# Exploring a minibinder's interface with S23 ribosomal protein

The target is bacterial S23 ribosomal protein.

Target sequence: MSLPKSLLDLKLVQETRKFIVIIYRITDLLPDTEKYGLVSQMRRAVTSILANIVEGYGRETKKDKLHFYIIARGSFREIECFILILKDLSYISIEQYNYLVKSKDVVGGLLTNFIKSKS

Starting minibinder: MKAPGLVVVSKSGNIILMDDDGDEVILKADGIKNSESIKKVLSALKTKEEEEKLLKLLKELRKEAKKRKLPNSVKHIDKLTKALKKKMKKR

Modelled complex:
Amino acid sequence: MSLPKSLLDLKLVQETRKFIVIIYRITDLLPDTEKYGLVSQMRRAVTSILANIVEGYGRETKKDKLHFYIIARGSFREIECFILILKDLSYISIEQYNYLVKSKDVVGGLLTNFIKSKS
Amino acid sequence: MKAPGLVVVSKSGNIILMDDDGDEVILKADGIKNSESIKKVLSALKTKEEEEKLLKLLKELRKEAKKRKLPNSVKHIDKLTKALKKKMKKR
Repeated sequence: MSLPKSLLDLKLVQETRKFIVIIYRITDLLPDTEKYGLVSQMRRAVTSILANIVEGYGRETKKDKLHFYIIARGSFREIECFILILKDLSYISIEQYNYLVKSKDVVGGLLTNFIKSKS
Repeated sequence: MKAPGLVVVSKSGNIILMDDDGDEVILKADGIKNSESIKKVLSALKTKEEEEKLLKLLKELRKEAKKRKLPNSVKHIDKLTKALKKKMKKR
């Protein structure tokens, strides 16, 4: 089965996919010592946002759907923490940090509104 | 493509420029088709503010590429920077 067009057309899904690419580009900057640390953790967290949105979309009941969307929000909060850590460790420039914050704020706002609309 | 908001250097030394829509232009470490890519980036810059922002991003990226000992990346950053400064003088 293919993913439904109604899911793929959601602004939340489109912006989350863009955000995932951005996180992959940024984590490519990190030293090899972070390969199994921050690189792995950030990529796991950011892909989990989308995976849980997709999982929730496929569930039948409102309660089941919301459960997965709340898990997606948890993964989003993990990414926010990791972005701060990238700045604190000076792994990214202030300009790269500001770009990441802008991008995550777009996803965060869409996710918050999406969860509100489904609760 | 819109004016880039993010610039990074990959482990292979490619320069990746991204706009806010997620569209990319790549300056390859080997230099192949970089003149065409530079032209595309410059044509996306509509205002002096966008030009100044990219110049700042390139200055920081150059420092990073130099610290990582990526001389081809530094060369390609310098080529884009020179072309950008030339465009800015014509305003």

All structures and effects described here are computed predictions, and none has been checked by experiment.

## 1. V8->I + E64->Q

On the binder's first strand, V8 rests against target L29, while E64, on its second helix, only grazes target L29 and Q96. The design ranks far better and becomes the incumbent.

I8 reaches target R25 as well as L29, and Q64 hydrogen-bonds to target Q96 and the Y91 backbone. Unlike a carboxylate, an amide can donate a hydrogen bond to a backbone carbonyl. Either mutation may drive the gain. Nearby, binder D20 trades a salt bridge with target K102 for a hydrogen bond to Y99.

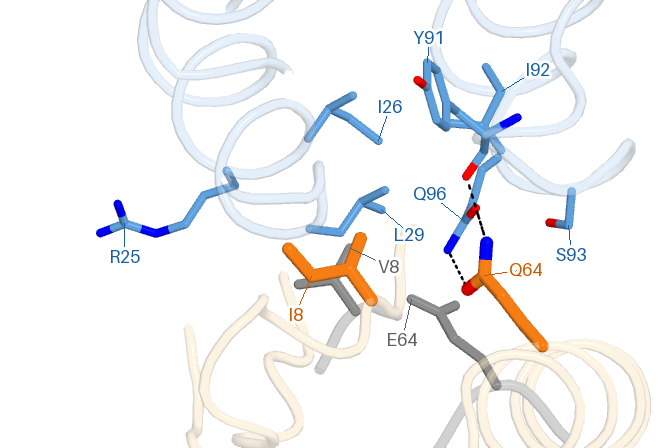
V8->I + E64->Q near target R25, L29, Y91 and Q96, with old side chains gray, new ones orange and target residues blue. Each close-up shows one of several predicted models, with close polar atoms joined by dashes; some don't hold up in repeat predictions, and the text doesn't count them.

## 2. I8->A + D21->N

Binder I8 lies against target R25 and L29, and loop residue D21 forms a salt bridge with target K18. The pair brings a predicted loss.

A8 reaches only L29, and N21 makes a backbone hydrogen bond to K18 in place of the salt bridge. Reduced packing, the missing charge or both could be responsible.

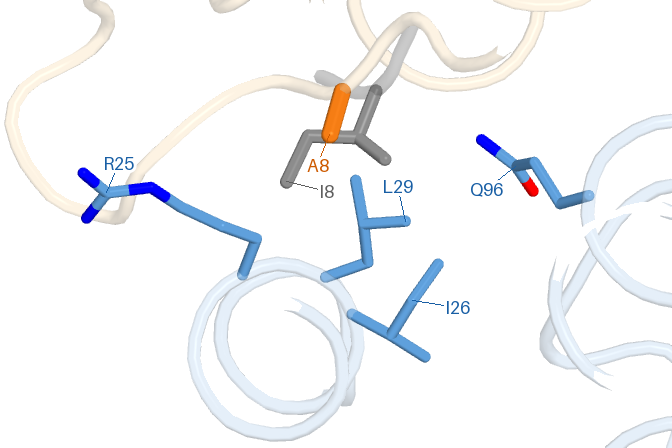
I8->A beside target R25, I26, L29 and Q96.

## 3. E24->R

E24, on the binder's third strand, forms a salt bridge with target R25. Reversing its charge ranks far worse.

No reliable complex is predicted, probably because an attractive pair has become two repelling arginines.

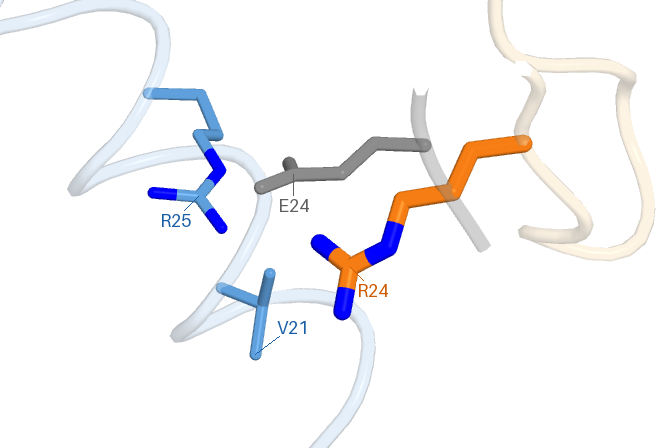
E24->R near target V21 and R25.

## 4. V7->K

Binder V7, in the first strand, makes a backbone hydrogen bond to target Q96. The predicted loss is large.

The binder's placement becomes uncertain. Lysine has the same backbone atoms, so the cause may be indirect: β-branched valine could help hold the strand in shape.

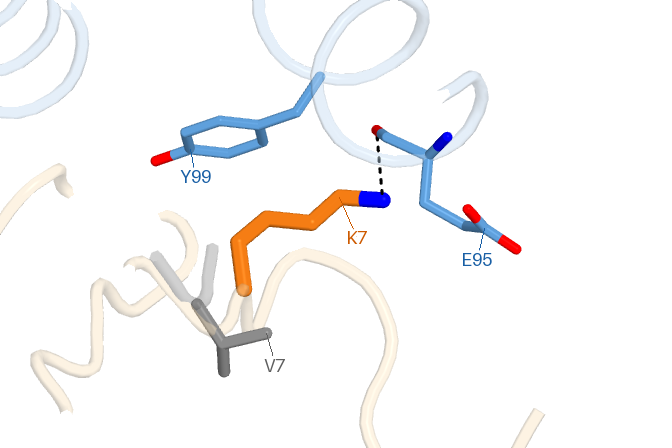
V7->K near target E95 and Y99.

## 5. E60->F

From the binder's second helix, E60 leans on target E95. This design falls far below the incumbent.

F60 contacts target I92, S93 and Q96, but binder K56 loses its salt bridge to E95, and D20 its bond to Y99. Fitting the ring may shift the binder at the expense of these polar contacts.

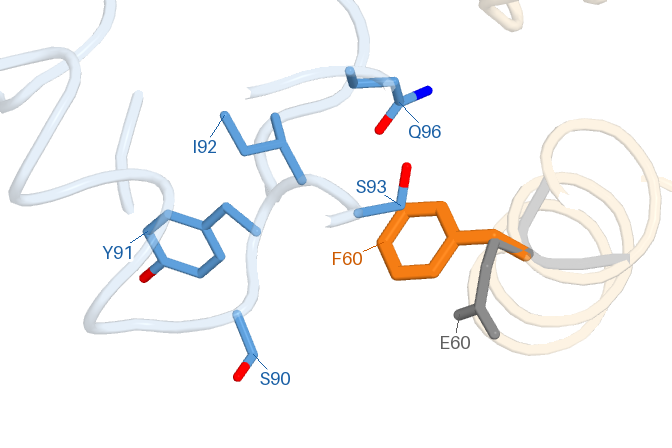
E60->F near target I92, S93 and Q96, with the old binder laid onto the new pose.

## 6. K11->Q

Binder loop residue K11 forms a salt bridge with target D32 and a backbone-to-backbone hydrogen bond with D28. The ranking is essentially unchanged, and the incumbent stays.

Q11 keeps the backbone bond and gives up D32, suggesting that this salt bridge contributes little.

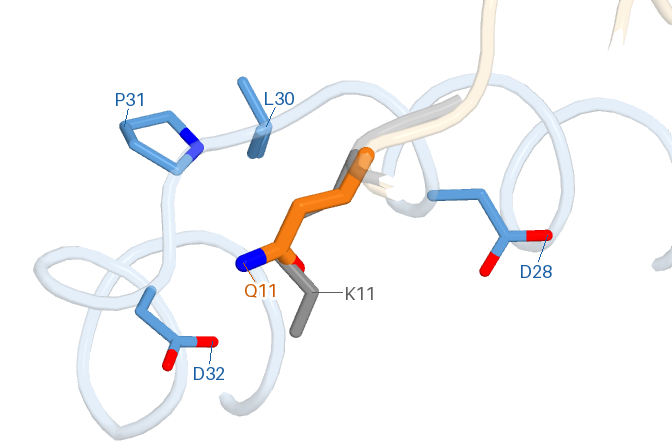
K11->Q beside target D28 and D32.

## 7. V7->Q + I8->F

The binder's V7 bonds through its backbone to target Q96, and I8 sits against target R25 and L29. Replacing both gives a large predicted loss.

No dependable binding pose emerges. Phenylalanine may be too bulky, but losing V7 could be enough, as it is with lysine.

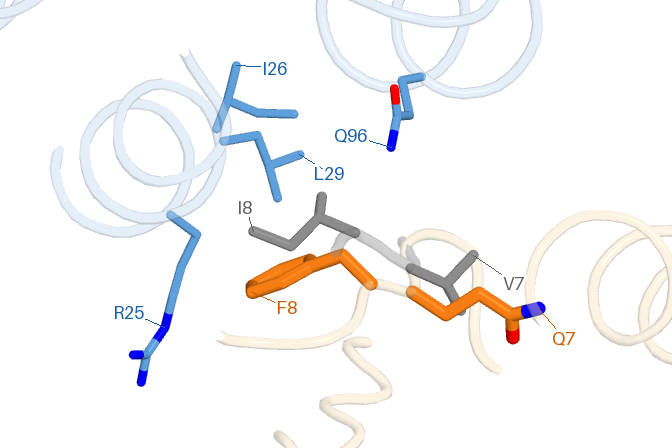
V7->Q + I8->F near target R25, L29 and Q96.

## 8. D20->Q + L61->I

Binder D20 hydrogen-bonds from a loop to target Y99, while L61, in the second helix, just brushes target Q96. The design ranks worse.

Q20 scarcely reaches Y99, and I61 remains peripheral. Binder Q64 and R68 also lose their bonds to the backbone of target Y91 and L29, respectively. Both loop and helix may be disturbed, so neither mutation can be singled out.

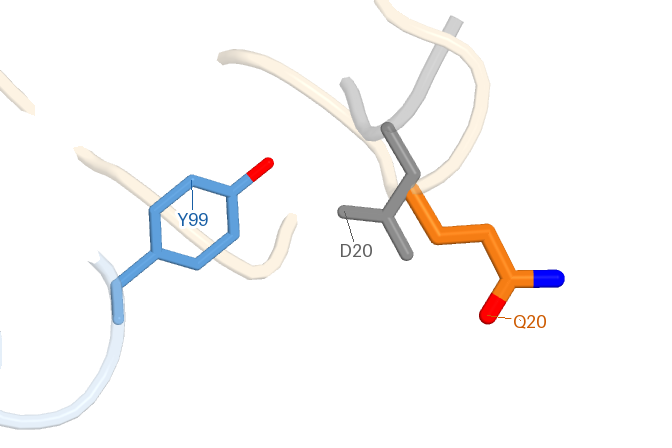
D20->Q beside target Y99.

## 9. K11->R + Q64->F

Binder K11 engages target D28 and D32, and Q64 hydrogen-bonds to target Y91 and Q96. Together the mutations yield a predicted loss.

R11 keeps the lysine's contacts and adds target L30 and P31. F64 touches Y91 but cannot make the amide's hydrogen bonds, which makes it the likelier cause, though it is not tested alone.

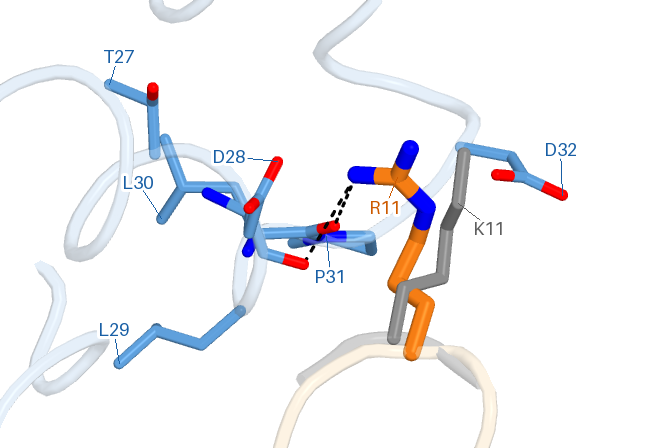
K11->R near target D28, L30, P31 and D32.

## 10. I16->F + E24->A

Both binder residues meet target R25: I16 packs against it from the second strand, and E24 pairs with its charge. The result ranks far worse.

F16 still lies against R25, whereas A24 has no consistent target contact. The missing salt bridge is a plausible cause, although the larger ring may contribute.

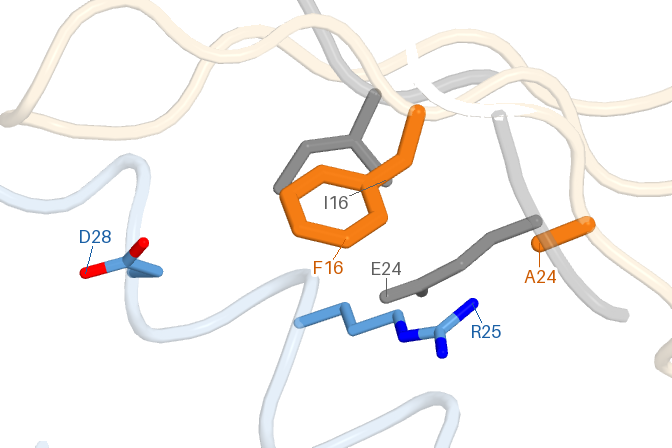
I16->F + E24->A near target R25 and D28.

## 11. V9->I + L61->I

Binder V9, in the first strand, skims target L29, and L61 skims target Q96. A large predicted loss follows.

The isoleucines make equally faint contacts, yet the hydrogen bonds from binder D20, Q64 and R68 to target Y99, Y91 and L29 disappear. Local contacts do not explain this; the binder's own packing may have changed.

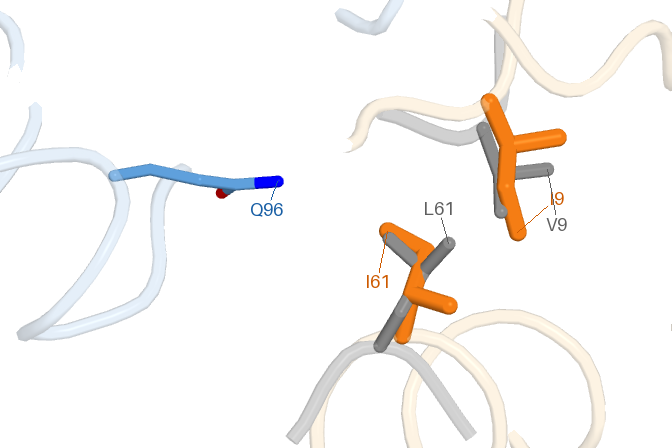
V9->I + L61->I with target Q96.

## 12. E24->A + E60->D

Binder E24 pairs with target R25, and E60 rests on target E95. The design ranks far below the incumbent.

A24 hardly reaches R25, D60 puts negative charge close to E95, and binder Q64 loses both hydrogen bonds. Repulsion may compound the loss of the salt bridge, but the effects cannot be separated.

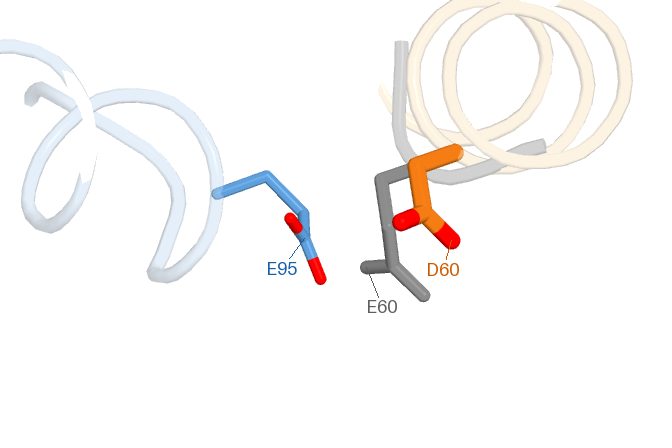
E60->D beside target E95.

## 13. G5->Y + D20->H

G5, on the binder's first strand, lightly touches target Y99, to which binder D20 hydrogen-bonds. The predicted loss is large.

The complex cannot be modelled with confidence. Two added rings may crowd Y99, or the strand may need glycine's flexibility.

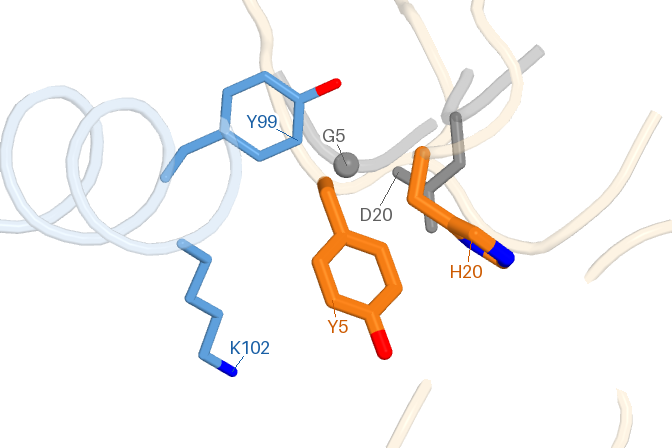
G5->Y + D20->H near target Y99 and K102.

## 14. L6->N

Binder L6 nestles against target I26, Q96 and Y99 from the first strand. With asparagine, the design ranks far worse.

No convincing pose remains. A polar amide is probably a poor substitute for leucine against the nonpolar surfaces of I26 and Y99.

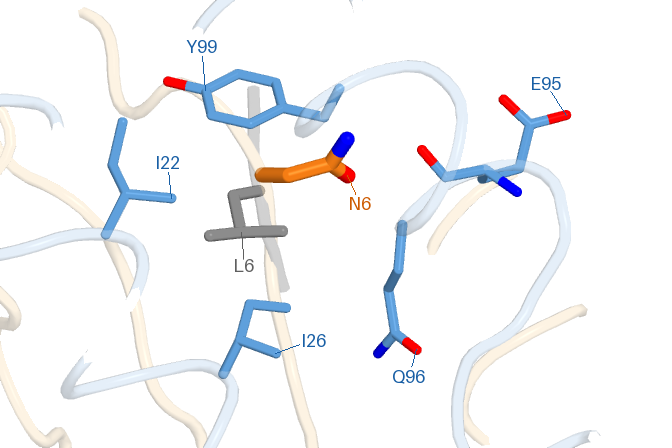
L6->N near target I26, Q96 and Y99, with the variant laid onto the earlier design's pose.

## 15. S10->R + M18->I

On the binder's first and second strands, S10 contacts target D28 and M18 contacts target R25. The combination ranks worse.

I18 keeps the R25 contact. R10 gains a salt bridge to D28 but approaches the positive R25, and binder K11 loses its backbone bond to D28. These costs may outweigh the new pairing, though I18 could also matter.

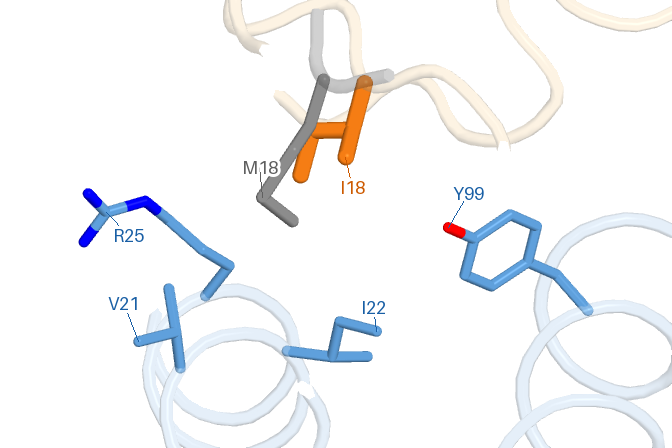
M18->I near target V21, I22, R25 and Y99.

## 16. G22->V

G22, in the binder's third strand, makes no lasting contact with the target. Valine brings a predicted gain, and this design becomes the incumbent.

V22 packs against target K18, V21 and I22. It probably helps by covering this largely nonpolar patch with a side chain that also suits a strand.

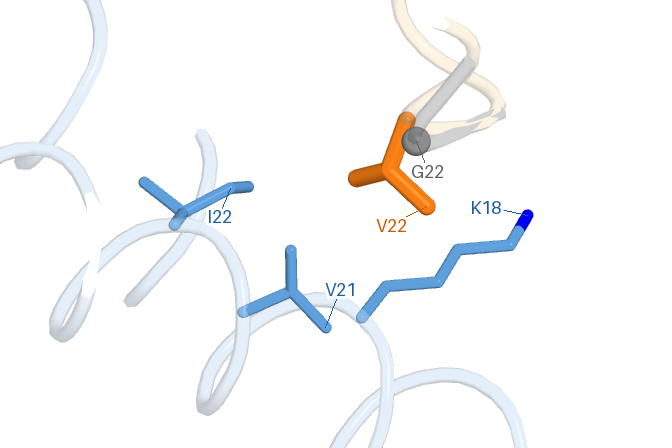
G22->V beside target K18, V21 and I22.

## 17. S10->R

Binder S10 sits at the edge of target D28 and L29. On its own, in the new incumbent, the mutation ranks far worse.

R10 again pairs with D28 while nearing target R25. Hydrogen bonds from binder K11, D20 and Q64 to target D28, Y99 and Y91 vanish, suggesting that the long, positive side chain unsettles the wider interface.

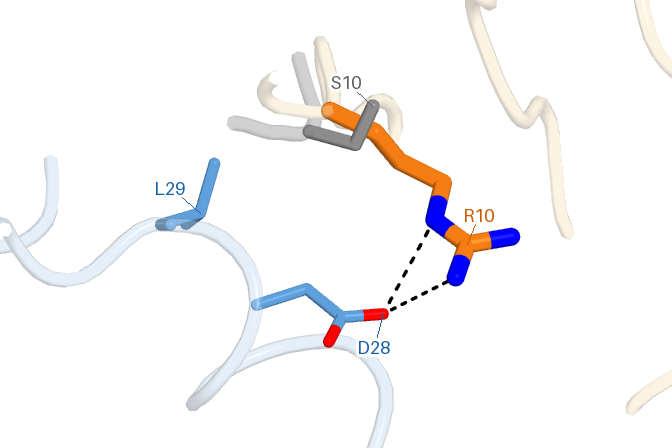
S10->R near target D28 and L29.

## 18. L57->M

L57, on the binder's second helix, lies against target E95. The change gives a predicted loss.

M57 keeps that contact, so local packing offers little explanation. Binder D20 and Q64 lose their bonds to target Y99 and Y91, perhaps through a small shift in pose.

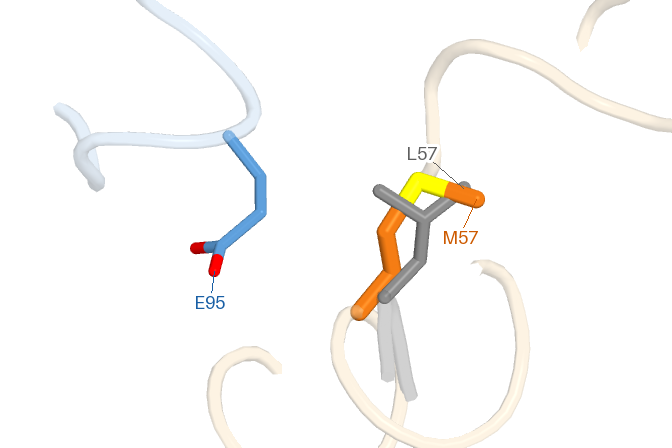
L57->M beside target E95.

## What the target wants

The best design is design 16, carrying V8->I + E64->Q + G22->V. It ranks far better than the start, and its interface is predicted with confidence.

Final sequence: MKAPGLVIVSKSGNIILMDDDVDEVILKADGIKNSESIKKVLSALKTKEEEEKLLKLLKELRKQAKKRKLPNSVKHIDKLTKALKKKMKKR

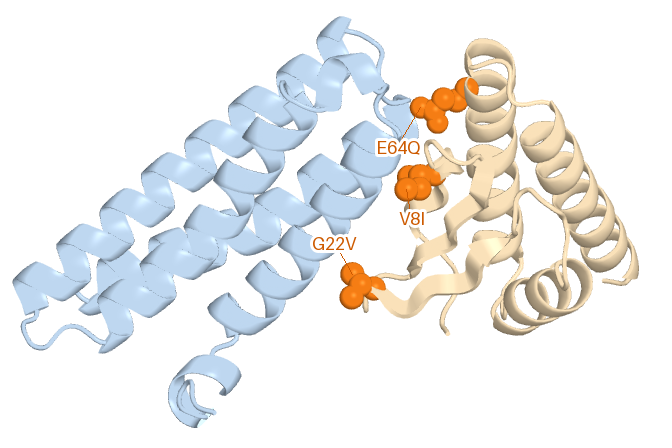
The final complex, with the target pale blue, the binder pale orange and side chains that differ from the start as orange spheres.

The predictions favor aliphatic side chains on the binder's strands: L6 against target Q96 and Y99, I8 against R25 and L29, and V22 against K18, V21 and I22. Binder V7 is best kept, and I16 and M18 add packing around target R25.

Among polar contacts, they favor an acid at binder position 24 facing target R25, and an amide at 64 bonding to target Q96 and the Y91 backbone. The bond from binder D20 to target Y99 is also missing from many lower-ranked designs. By contrast, the salt bridge from binder K11 to target D32 appears dispensable.

The predictions disfavor positive charge at binder positions 10 and 24, near target R25, as well as asparagine at 6 and phenylalanine at 60. Even conservative swaps in the second helix warrant caution, and a new contact seems to help only when the surrounding interface holds.